How does a small protein take hold of a surface that is both highly charged and partly greasy? This site on a putative toxin-antitoxin system antitoxin component from Deinococci sets several arginines around a tryptophan, a proline and neighboring threonines. A binder has to cover the nonpolar groups without leaving the polar ones stripped of water and short of partners. Ours is a helical minibinder of 80 residues. All structures and binding outcomes here are computed, not measured.

Target sequence: MTATLHDPALESLALFGLHPRDTQEGIRYLLDGLPAEGWDRLLERLGVGERRLAWVVRIPPTTLHRRKQSGRFTPEESERLWRLARLVTHAAQVFRTPEGVARWFSRPNRALGGATPLEYARTPLGAEEVERVLERILDGGPA

Starting binder sequence: SEALELAKALAKENGMDINDPEYAEDFLEYYEKALENPDEEDEDDPFGSEIKKLASKLSDEEKAEVKAFFEEQTRRLAAQ

Modelled complex:
Amino acid sequence: MTATLHDPALESLALFGLHPRDTQEGIRYLLDGLPAEGWDRLLERLGVGERRLAWVVRIPPTTLHRRKQSGRFTPEESERLWRLARLVTHAAQVFRTPEGVARWFSRPNRALGGATPLEYARTPLGAEEVERVLERILDGGPA
Amino acid sequence: SEALELAKALAKENGMDINDPEYAEDFLEYYEKALENPDEEDEDDPFGSEIKKLASKLSDEEKAEVKAFFEEQTRRLAAQ
């Protein structure tokens, strides 16, 4: 059996313990709200402190505490978390080591005007540009 | 005032709805910390750094105005 392309948008949901079979199921998971347990996996993959991740995904600390108690993010928070998780999943395909992924996200990047990929990931437009940078690296461009 | 509008904008940029007492309380906690430690930098706390940068631009009167606003928001909304 030939390997098929995995959809990073769906594959990234594994960070939240979810394994959608298709796009329709992935959409339902996002609309239901992502499990709060995925927070620590994002922290681990990015190698950043909780306050920095909260800043990137724009979920204030008191709200984050409430989500950990309730067990689930809102759909709006989940979209921001998923957007970052997709970038992390993509970066894992680009770099050899987990440490390389973490370092790249926190390093100033000339393709991003000297901002870090994490800074750019705060908005949908910035996240798309980070994804384009990752695609260029896969095609042999600079990191 | 201009100072207050800058503080509200910064809160909004960071996903804080100032009409929610929990968000107002979050902002106030960071703001008070910034007033106590104005020159302290923490690379792992970019929101705190943004608030310190804001506070560094304010007069003592403006600092008090911003603090009073978020204190009143926290108190009023919690009393509903």

Each mutant is made from the best design so far, and every substitution is in the binder.

## Aromatic rings at 43 and 46

The backbone of binder Glu43, in a loop, hydrogen-bonds to target Arg52, while Pro46 in helix 3 rests against target Arg52 and Trp55. What happens with Glu43Tyr/Pro46Phe?

The mutant ranks lower, and it cannot be placed on the target with confidence. The rings may be too bulky here, though either substitution could be responsible.

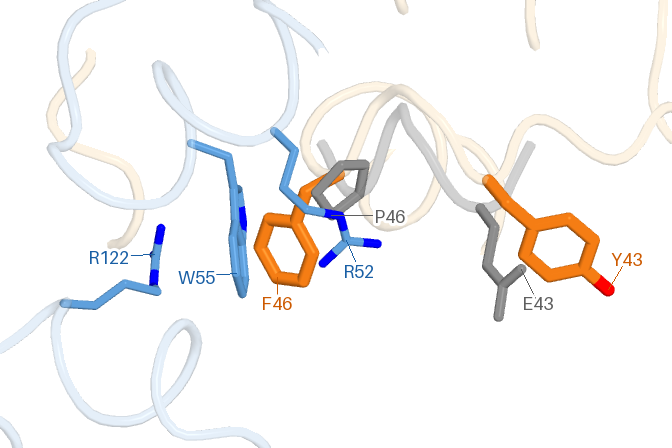
Pro46Phe and Glu43Tyr are laid onto the earlier design's pose near target Arg52, Trp55 and Arg122, with old side chains gray, new ones orange and target residues blue. Throughout, dashed lines are the polar contacts of just the one model drawn; the description keeps to bonds found in a majority of the models.

## Smaller side chains at 33 and 47

Binder Lys33, in helix 2, sits near the like charge of target Arg51, and Phe47 in helix 3 grazes target Trp55. Does Lys33Gly/Phe47Val help or hurt?

It is computed to be unfavorable, and no reliable binding mode emerges. Any relief from repulsion may be outweighed by glycine loosening the helix or by the loss of the ring's bulk.

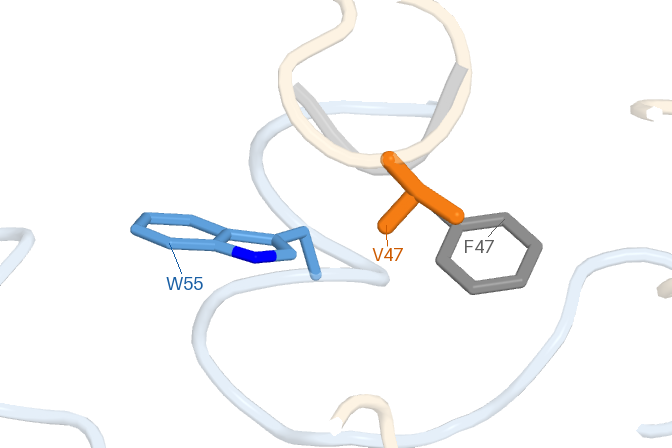
Phe47Val is shown beside target Trp55.

## Tyrosine at 13, alanine at 46

In helix 1, binder Glu13 makes a backbone hydrogen bond to target Arg122. How does Glu13Tyr/Pro46Ala fare, given that it also replaces the proline against target Arg52 and Trp55?

This pair ranks worse and leaves the binder's placement uncertain. Losing an acid near arginines could matter, as could losing the proline ring.

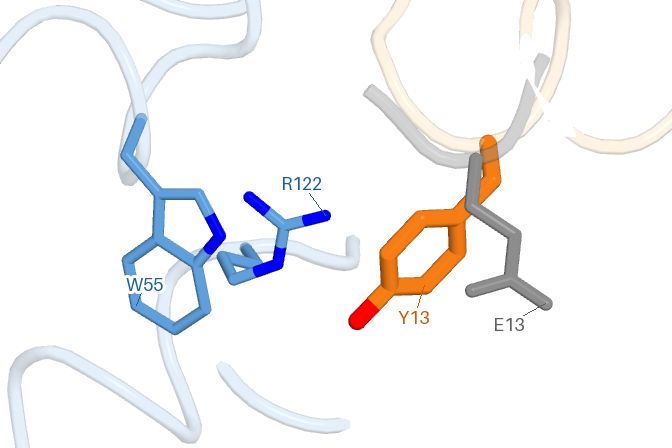
Glu13Tyr appears with target Trp55 and Arg122.

## The aspartates at 26 and 45

Binder Asp26, in helix 2, nestles against target Thr62 and hydrogen-bonds to its side chain and backbone. Asp45, in a binder loop, lies along target Arg51 in a salt bridge. What should we expect from Asp26Ser/Asp45Glu?

The result is inferior by the score, with no dependable model of the complex. Serine may be too short for the threonine, or glutamate too long for the arginine.

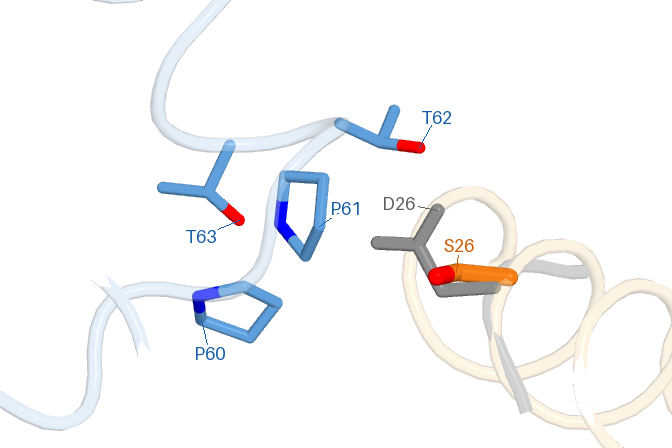
Asp26Ser is laid onto the earlier design's pose beside target Pro60, Pro61, Thr62 and Thr63.

## Leucine at 16

Met16, in the loop after the binder's first helix, leans on target Pro60. Does it matter if one hydrophobic residue replaces another, as in Met16Leu?

It does: the mutant ranks lower. Its position on the target is unresolved, but perhaps flexible methionine fits the proline ring in a way that branched leucine cannot.

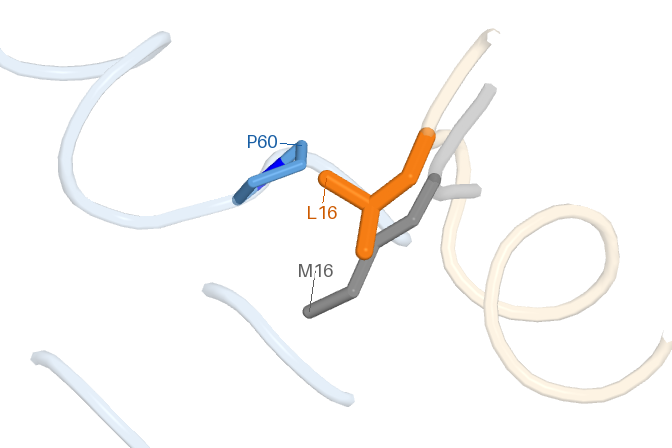
Met16Leu is drawn next to target Pro60.

## Isoleucine at 46

Suppose the binder's proline against target Arg52 and Trp55 is changed by itself. Where does Pro46Ile land?

It ranks worse, and no trustworthy pose is found. This time the loss belongs to position 46. Since phenylalanine and alanine also appear in lower-ranking mutants, proline's shape or backbone constraint probably matters more than size alone.

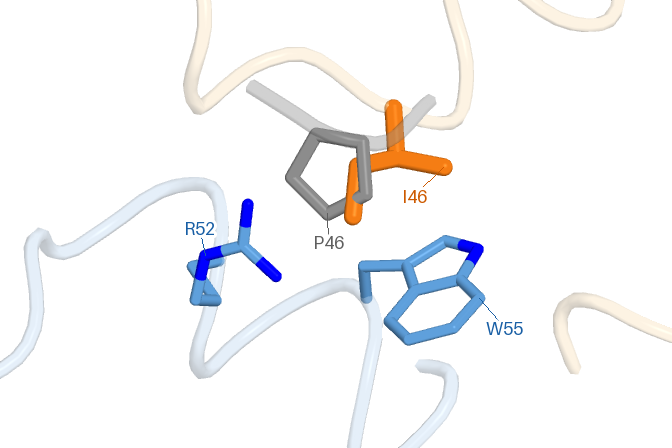
Pro46Ile is shown with target Arg52 and Trp55.

## Methionine at 50

Binder Glu50, in helix 3, lies against target Trp55 and hydrogen-bonds to it. Would the tryptophan prefer the greasier neighbor offered by Glu50Met?

The substitution is computed to be unfavorable, and the docking is uncertain. An indole ring carries an NH donor, so a likely cost is the loss of the carboxylate that accepts its hydrogen bond.

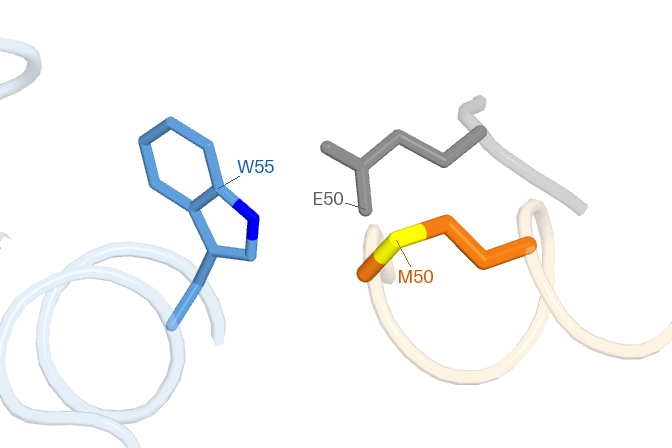
Glu50Met appears beside target Trp55.

## Leucine at 23, glutamine at 49

Binder Tyr23, in helix 2, presses on target Pro60 and Thr63, whereas Ser49 in helix 3 has no consistent partner on the target. What does Tyr23Leu/Ser49Gln do?

It ranks higher, and both substitutions are carried forward in the best design so far. Leu23 sits against target Pro60 and Thr62, while binder Asn14 loses its hydrogen bond to target Trp55. Leucine may fit this patch more snugly, and glutamine favors a helix more than serine does, but we cannot divide the credit.

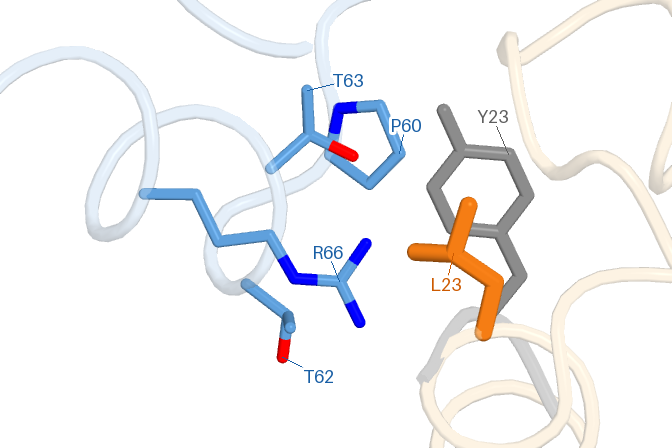
Tyr23Leu is shown among target Pro60, Thr62, Thr63 and Arg66.

## A longer acid at 20

In this design, binder loop residue Asp20 forms a salt bridge with target Arg66. What is one more methylene worth in Asp20Glu?

The mutant ranks lower. Glu20 keeps the charge but has no lasting contact with the target, which suggests that the bridge depends on aspartate's shorter reach.

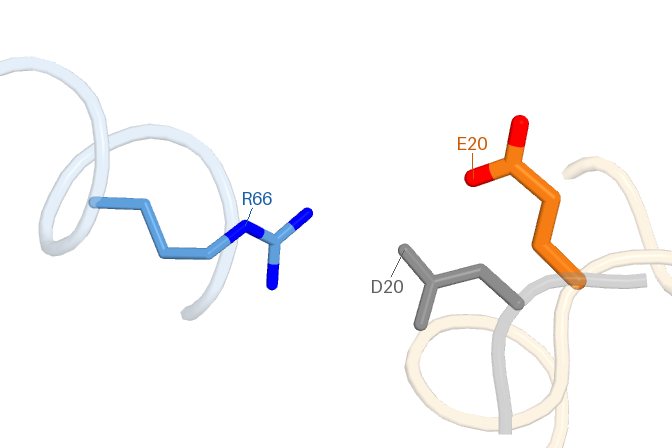
Asp20Glu is drawn with target Arg66.

## Methionine at 11

Ala11, in the binder's helix 1, makes no regular contact with the target. Can Ala11Met make a difference?

It ranks far higher, and Met11 joins Leu23 and Gln49 in the best design so far. The methionine has no steady target partner either, and binder Asn14 loses its hydrogen bond to target Arg122, so the contacts do not explain the gain. One possibility is better packing within the binder.

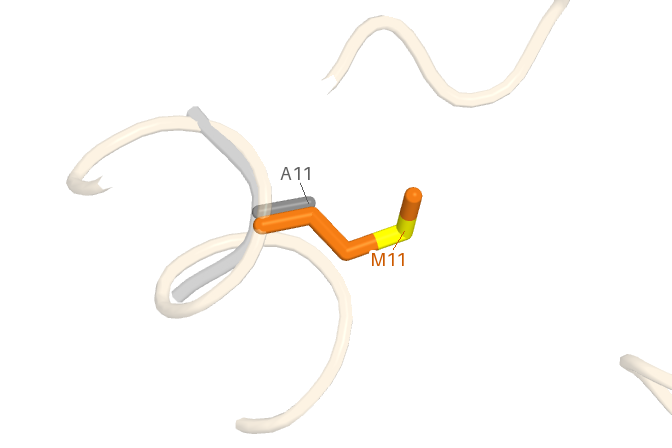
Ala11Met is shown with no target residue close enough to draw.

## A longer amide at 14

Binder Asn14, in helix 1, now only brushes target Trp55, Arg58, Ile59, Pro60 and Arg122. How does Asn14Gln compare?

By the score it is inferior. Yet Gln14 hydrogen-bonds to the backbone of target Ala54 and settles against target Trp55. The contacts alone would suggest a gain, so perhaps ordering the longer side chain costs more than they return.

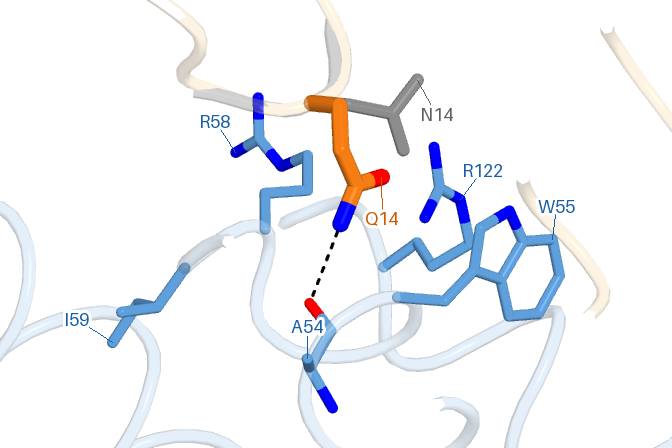
Asn14Gln appears among target Ala54, Trp55, Arg58, Ile59 and Arg122.

## Glutamate at 30, lysine at 75

Binder Tyr30, in helix 2, just reaches target Arg51, and Arg75 in helix 4 has no stable target contact. What follows from Tyr30Glu/Arg75Lys?

The mutant ranks about the same and is not kept. Glu30 forms a salt bridge with target Arg51, and the backbone of binder Glu13 gains a hydrogen bond to target Arg122. The new ion pair may only repay the cost of taking its charges out of water.

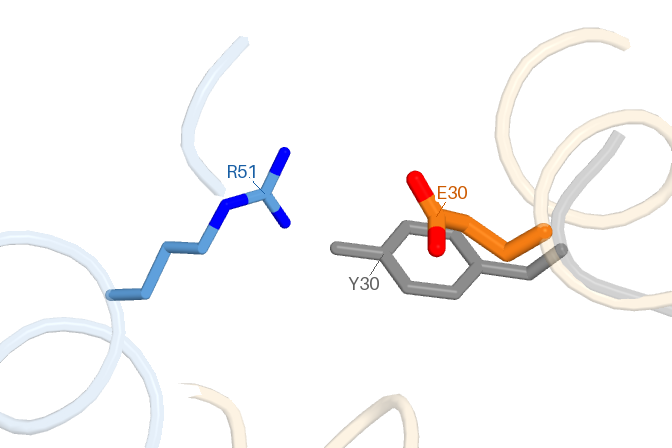
Tyr30Glu is shown beside target Arg51.

## An acid at 34

Ala34, in the binder's helix 2, does not consistently touch the target. Does the extra negative charge of Ala34Glu matter to an arginine-rich site?

It is computed to be roughly neutral, so alanine stays. Glu34 finds no steady partner. Elsewhere, binder Glu13 gains a backbone hydrogen bond to target Arg122 while binder Lys33 comes close to target Arg51, effects that might offset each other.

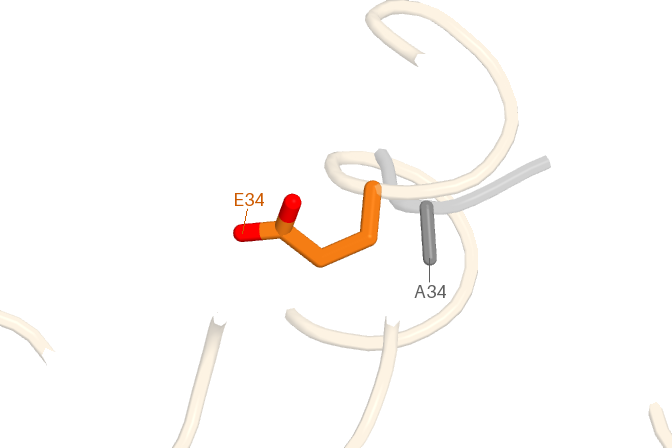
Ala34Glu is drawn alone, with no target residue nearby.

## Lysine at 75 alone

What does Arg75Lys do by itself, at a helix 4 position where the binder has no persistent target contact?

The ranking is essentially unchanged, and the substitution is left behind. Lysine does not engage the target either. This suggests that Tyr30Glu, its earlier companion, is also close to neutral despite the salt bridge.

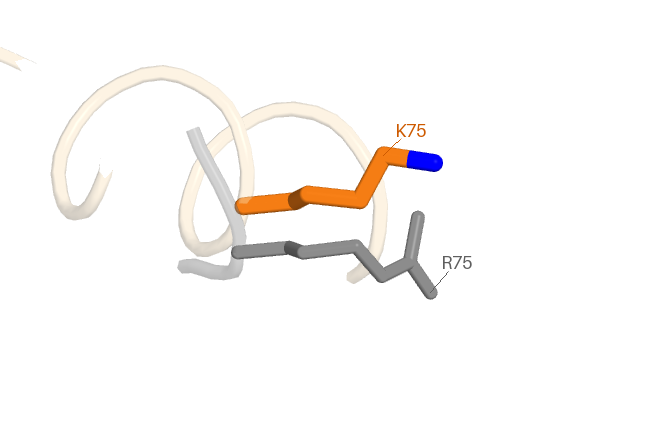
Arg75Lys is shown with no target residue within drawing distance.

## Arginine at 13, leucine at 46

In the best design so far, the backbone of Glu13 hydrogen-bonds to target Arg58, and Pro46 still rests on target Arg52 and Trp55. Which way does Glu13Arg/Pro46Leu go?

It ranks worse. Leu46 keeps the proline's partners, whereas Arg13 only skims target Arg58 and Arg122. Repulsion among arginines is a plausible cause, but losing proline's rigidity could also contribute.

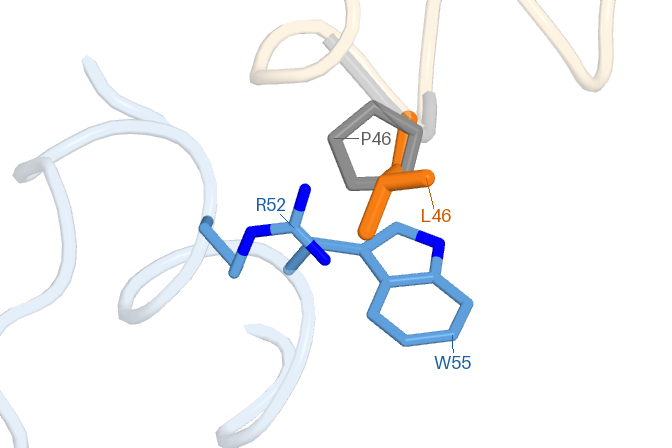
Pro46Leu appears with target Arg52 and Trp55.

## An amide at 26

Binder Asp26 hydrogen-bonds to target Thr62. Asparagine has nearly the same shape but no charge, so how does Asp26Asn rank?

It ranks far lower, and the complex can no longer be modelled with confidence. Together with the earlier mutant containing serine here, this suggests that the threonine needs a charged acceptor, for which a neutral polar group is a poor replacement.

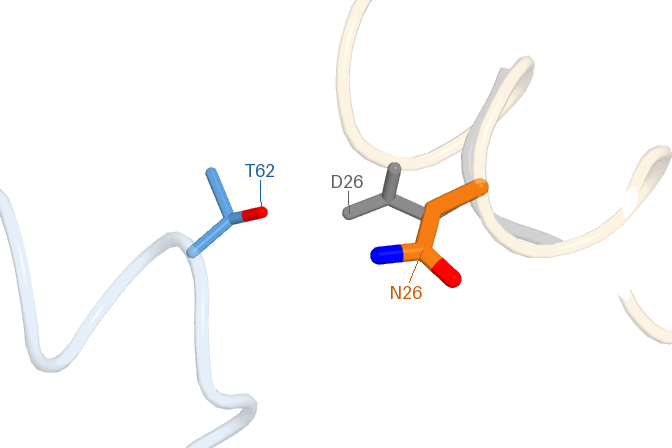
Asp26Asn is laid onto the earlier design's pose next to target Thr62.

## An amide at 20

Return to binder Asp20 and its salt bridge with target Arg66. What comes of Asp20Gln?

The change is computed to be strongly unfavorable. Gln20 makes only glancing contact with that arginine, and binder Glu22 and Leu23 come away from target Thr62. Binder Asp26 now nestles against that threonine and binder Glu13 gains a backbone hydrogen bond to target Arg122, evidently without compensating. Since glutamate also ranks lower here, both length and charge probably count.

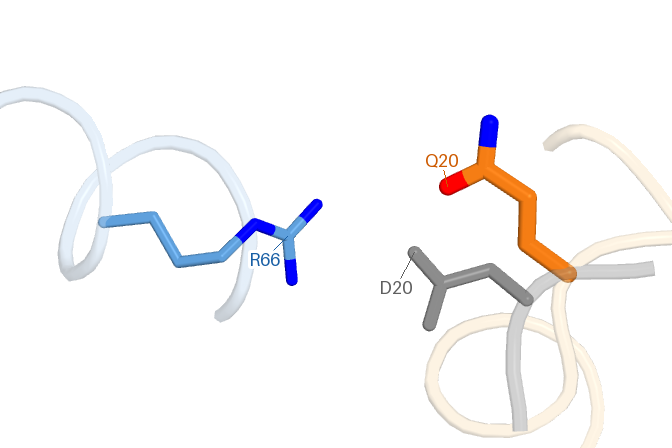
Asp20Gln is shown near target Arg66.

## Leucine at 13

Binder Glu13 hydrogen-bonds to target Arg58 through its backbone. Does swapping the side chain, in Glu13Leu, change anything?

The mutant is inferior by the score. Leu13 scarcely meets target Arg58 and Arg122, although binder Asn14 regains its hydrogen bond to the latter. An acid may help hold these arginines nearby, which would also fit the mutants containing tyrosine or arginine here.

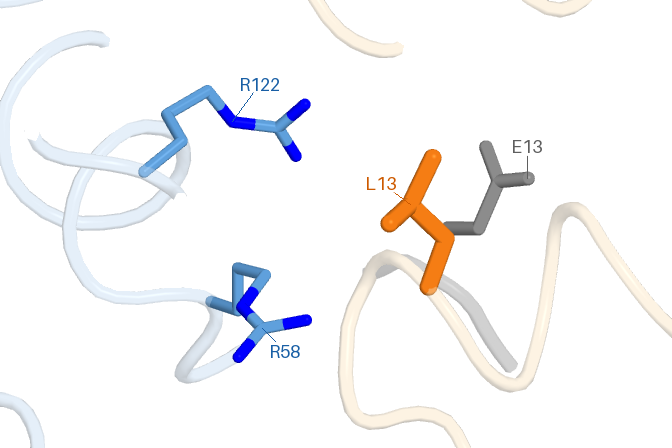
Glu13Leu is drawn with target Arg58 and Arg122.

## What this target wants

The best design overall carries Ala11Met/Tyr23Leu/Ser49Gln. It ranks far higher than the start, and its interface is predicted with confidence.

Final binder sequence: SEALELAKALMKENGMDINDPELAEDFLEYYEKALENPDEEDEDDPFGQEIKKLASKLSDEEKAEVKAFFEEQTRRLAAQ

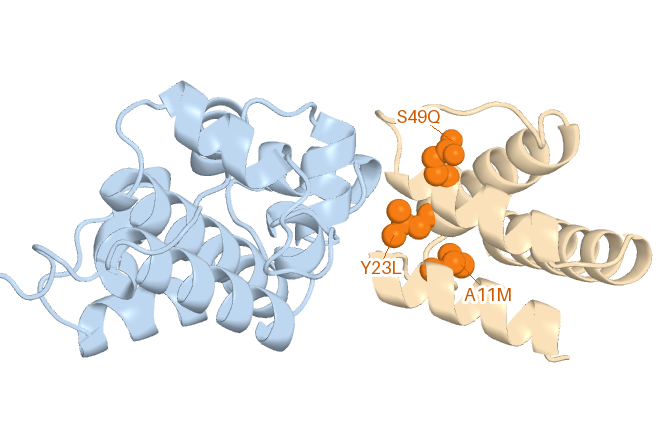
The whole final complex is shown with the target pale blue, the binder pale orange and the side chains that differ from the start as orange spheres.

The predictions favor precisely placed acids. The clearest cases are binder Asp20, paired with target Arg66, and binder Asp26, hydrogen-bonded to target Thr62. Glutamate is favored at binder position 50, against target Trp55, and at 13, beside target Arg58. Binder Glu22 also bridges to target Arg66, and binder Asp42 and Asp45 to target Arg51, while the backbone of binder Glu43 holds target Arg52, though none of these is tested alone.

For the nonpolar surface, the predictions favor binder Met16 on target Pro60 and binder Pro46 against target Arg52 and Trp55. Binder Leu23, covering target Pro60 and Thr62, is favored in combination with Gln49. Methionine at binder position 11 brings a large predicted gain without steady target contact, so positions outside the interface deserve attention too.

They disfavor neutralizing the binder's acids at 13, 20, 26 or 50, lengthening its side chains at 14 or 20, and putting branched hydrophobic residues in place of Met16 or Pro46. Extra acids at binder positions 30 or 34 bring no clear predicted benefit, so where a carboxylate sits appears to matter more than the total charge.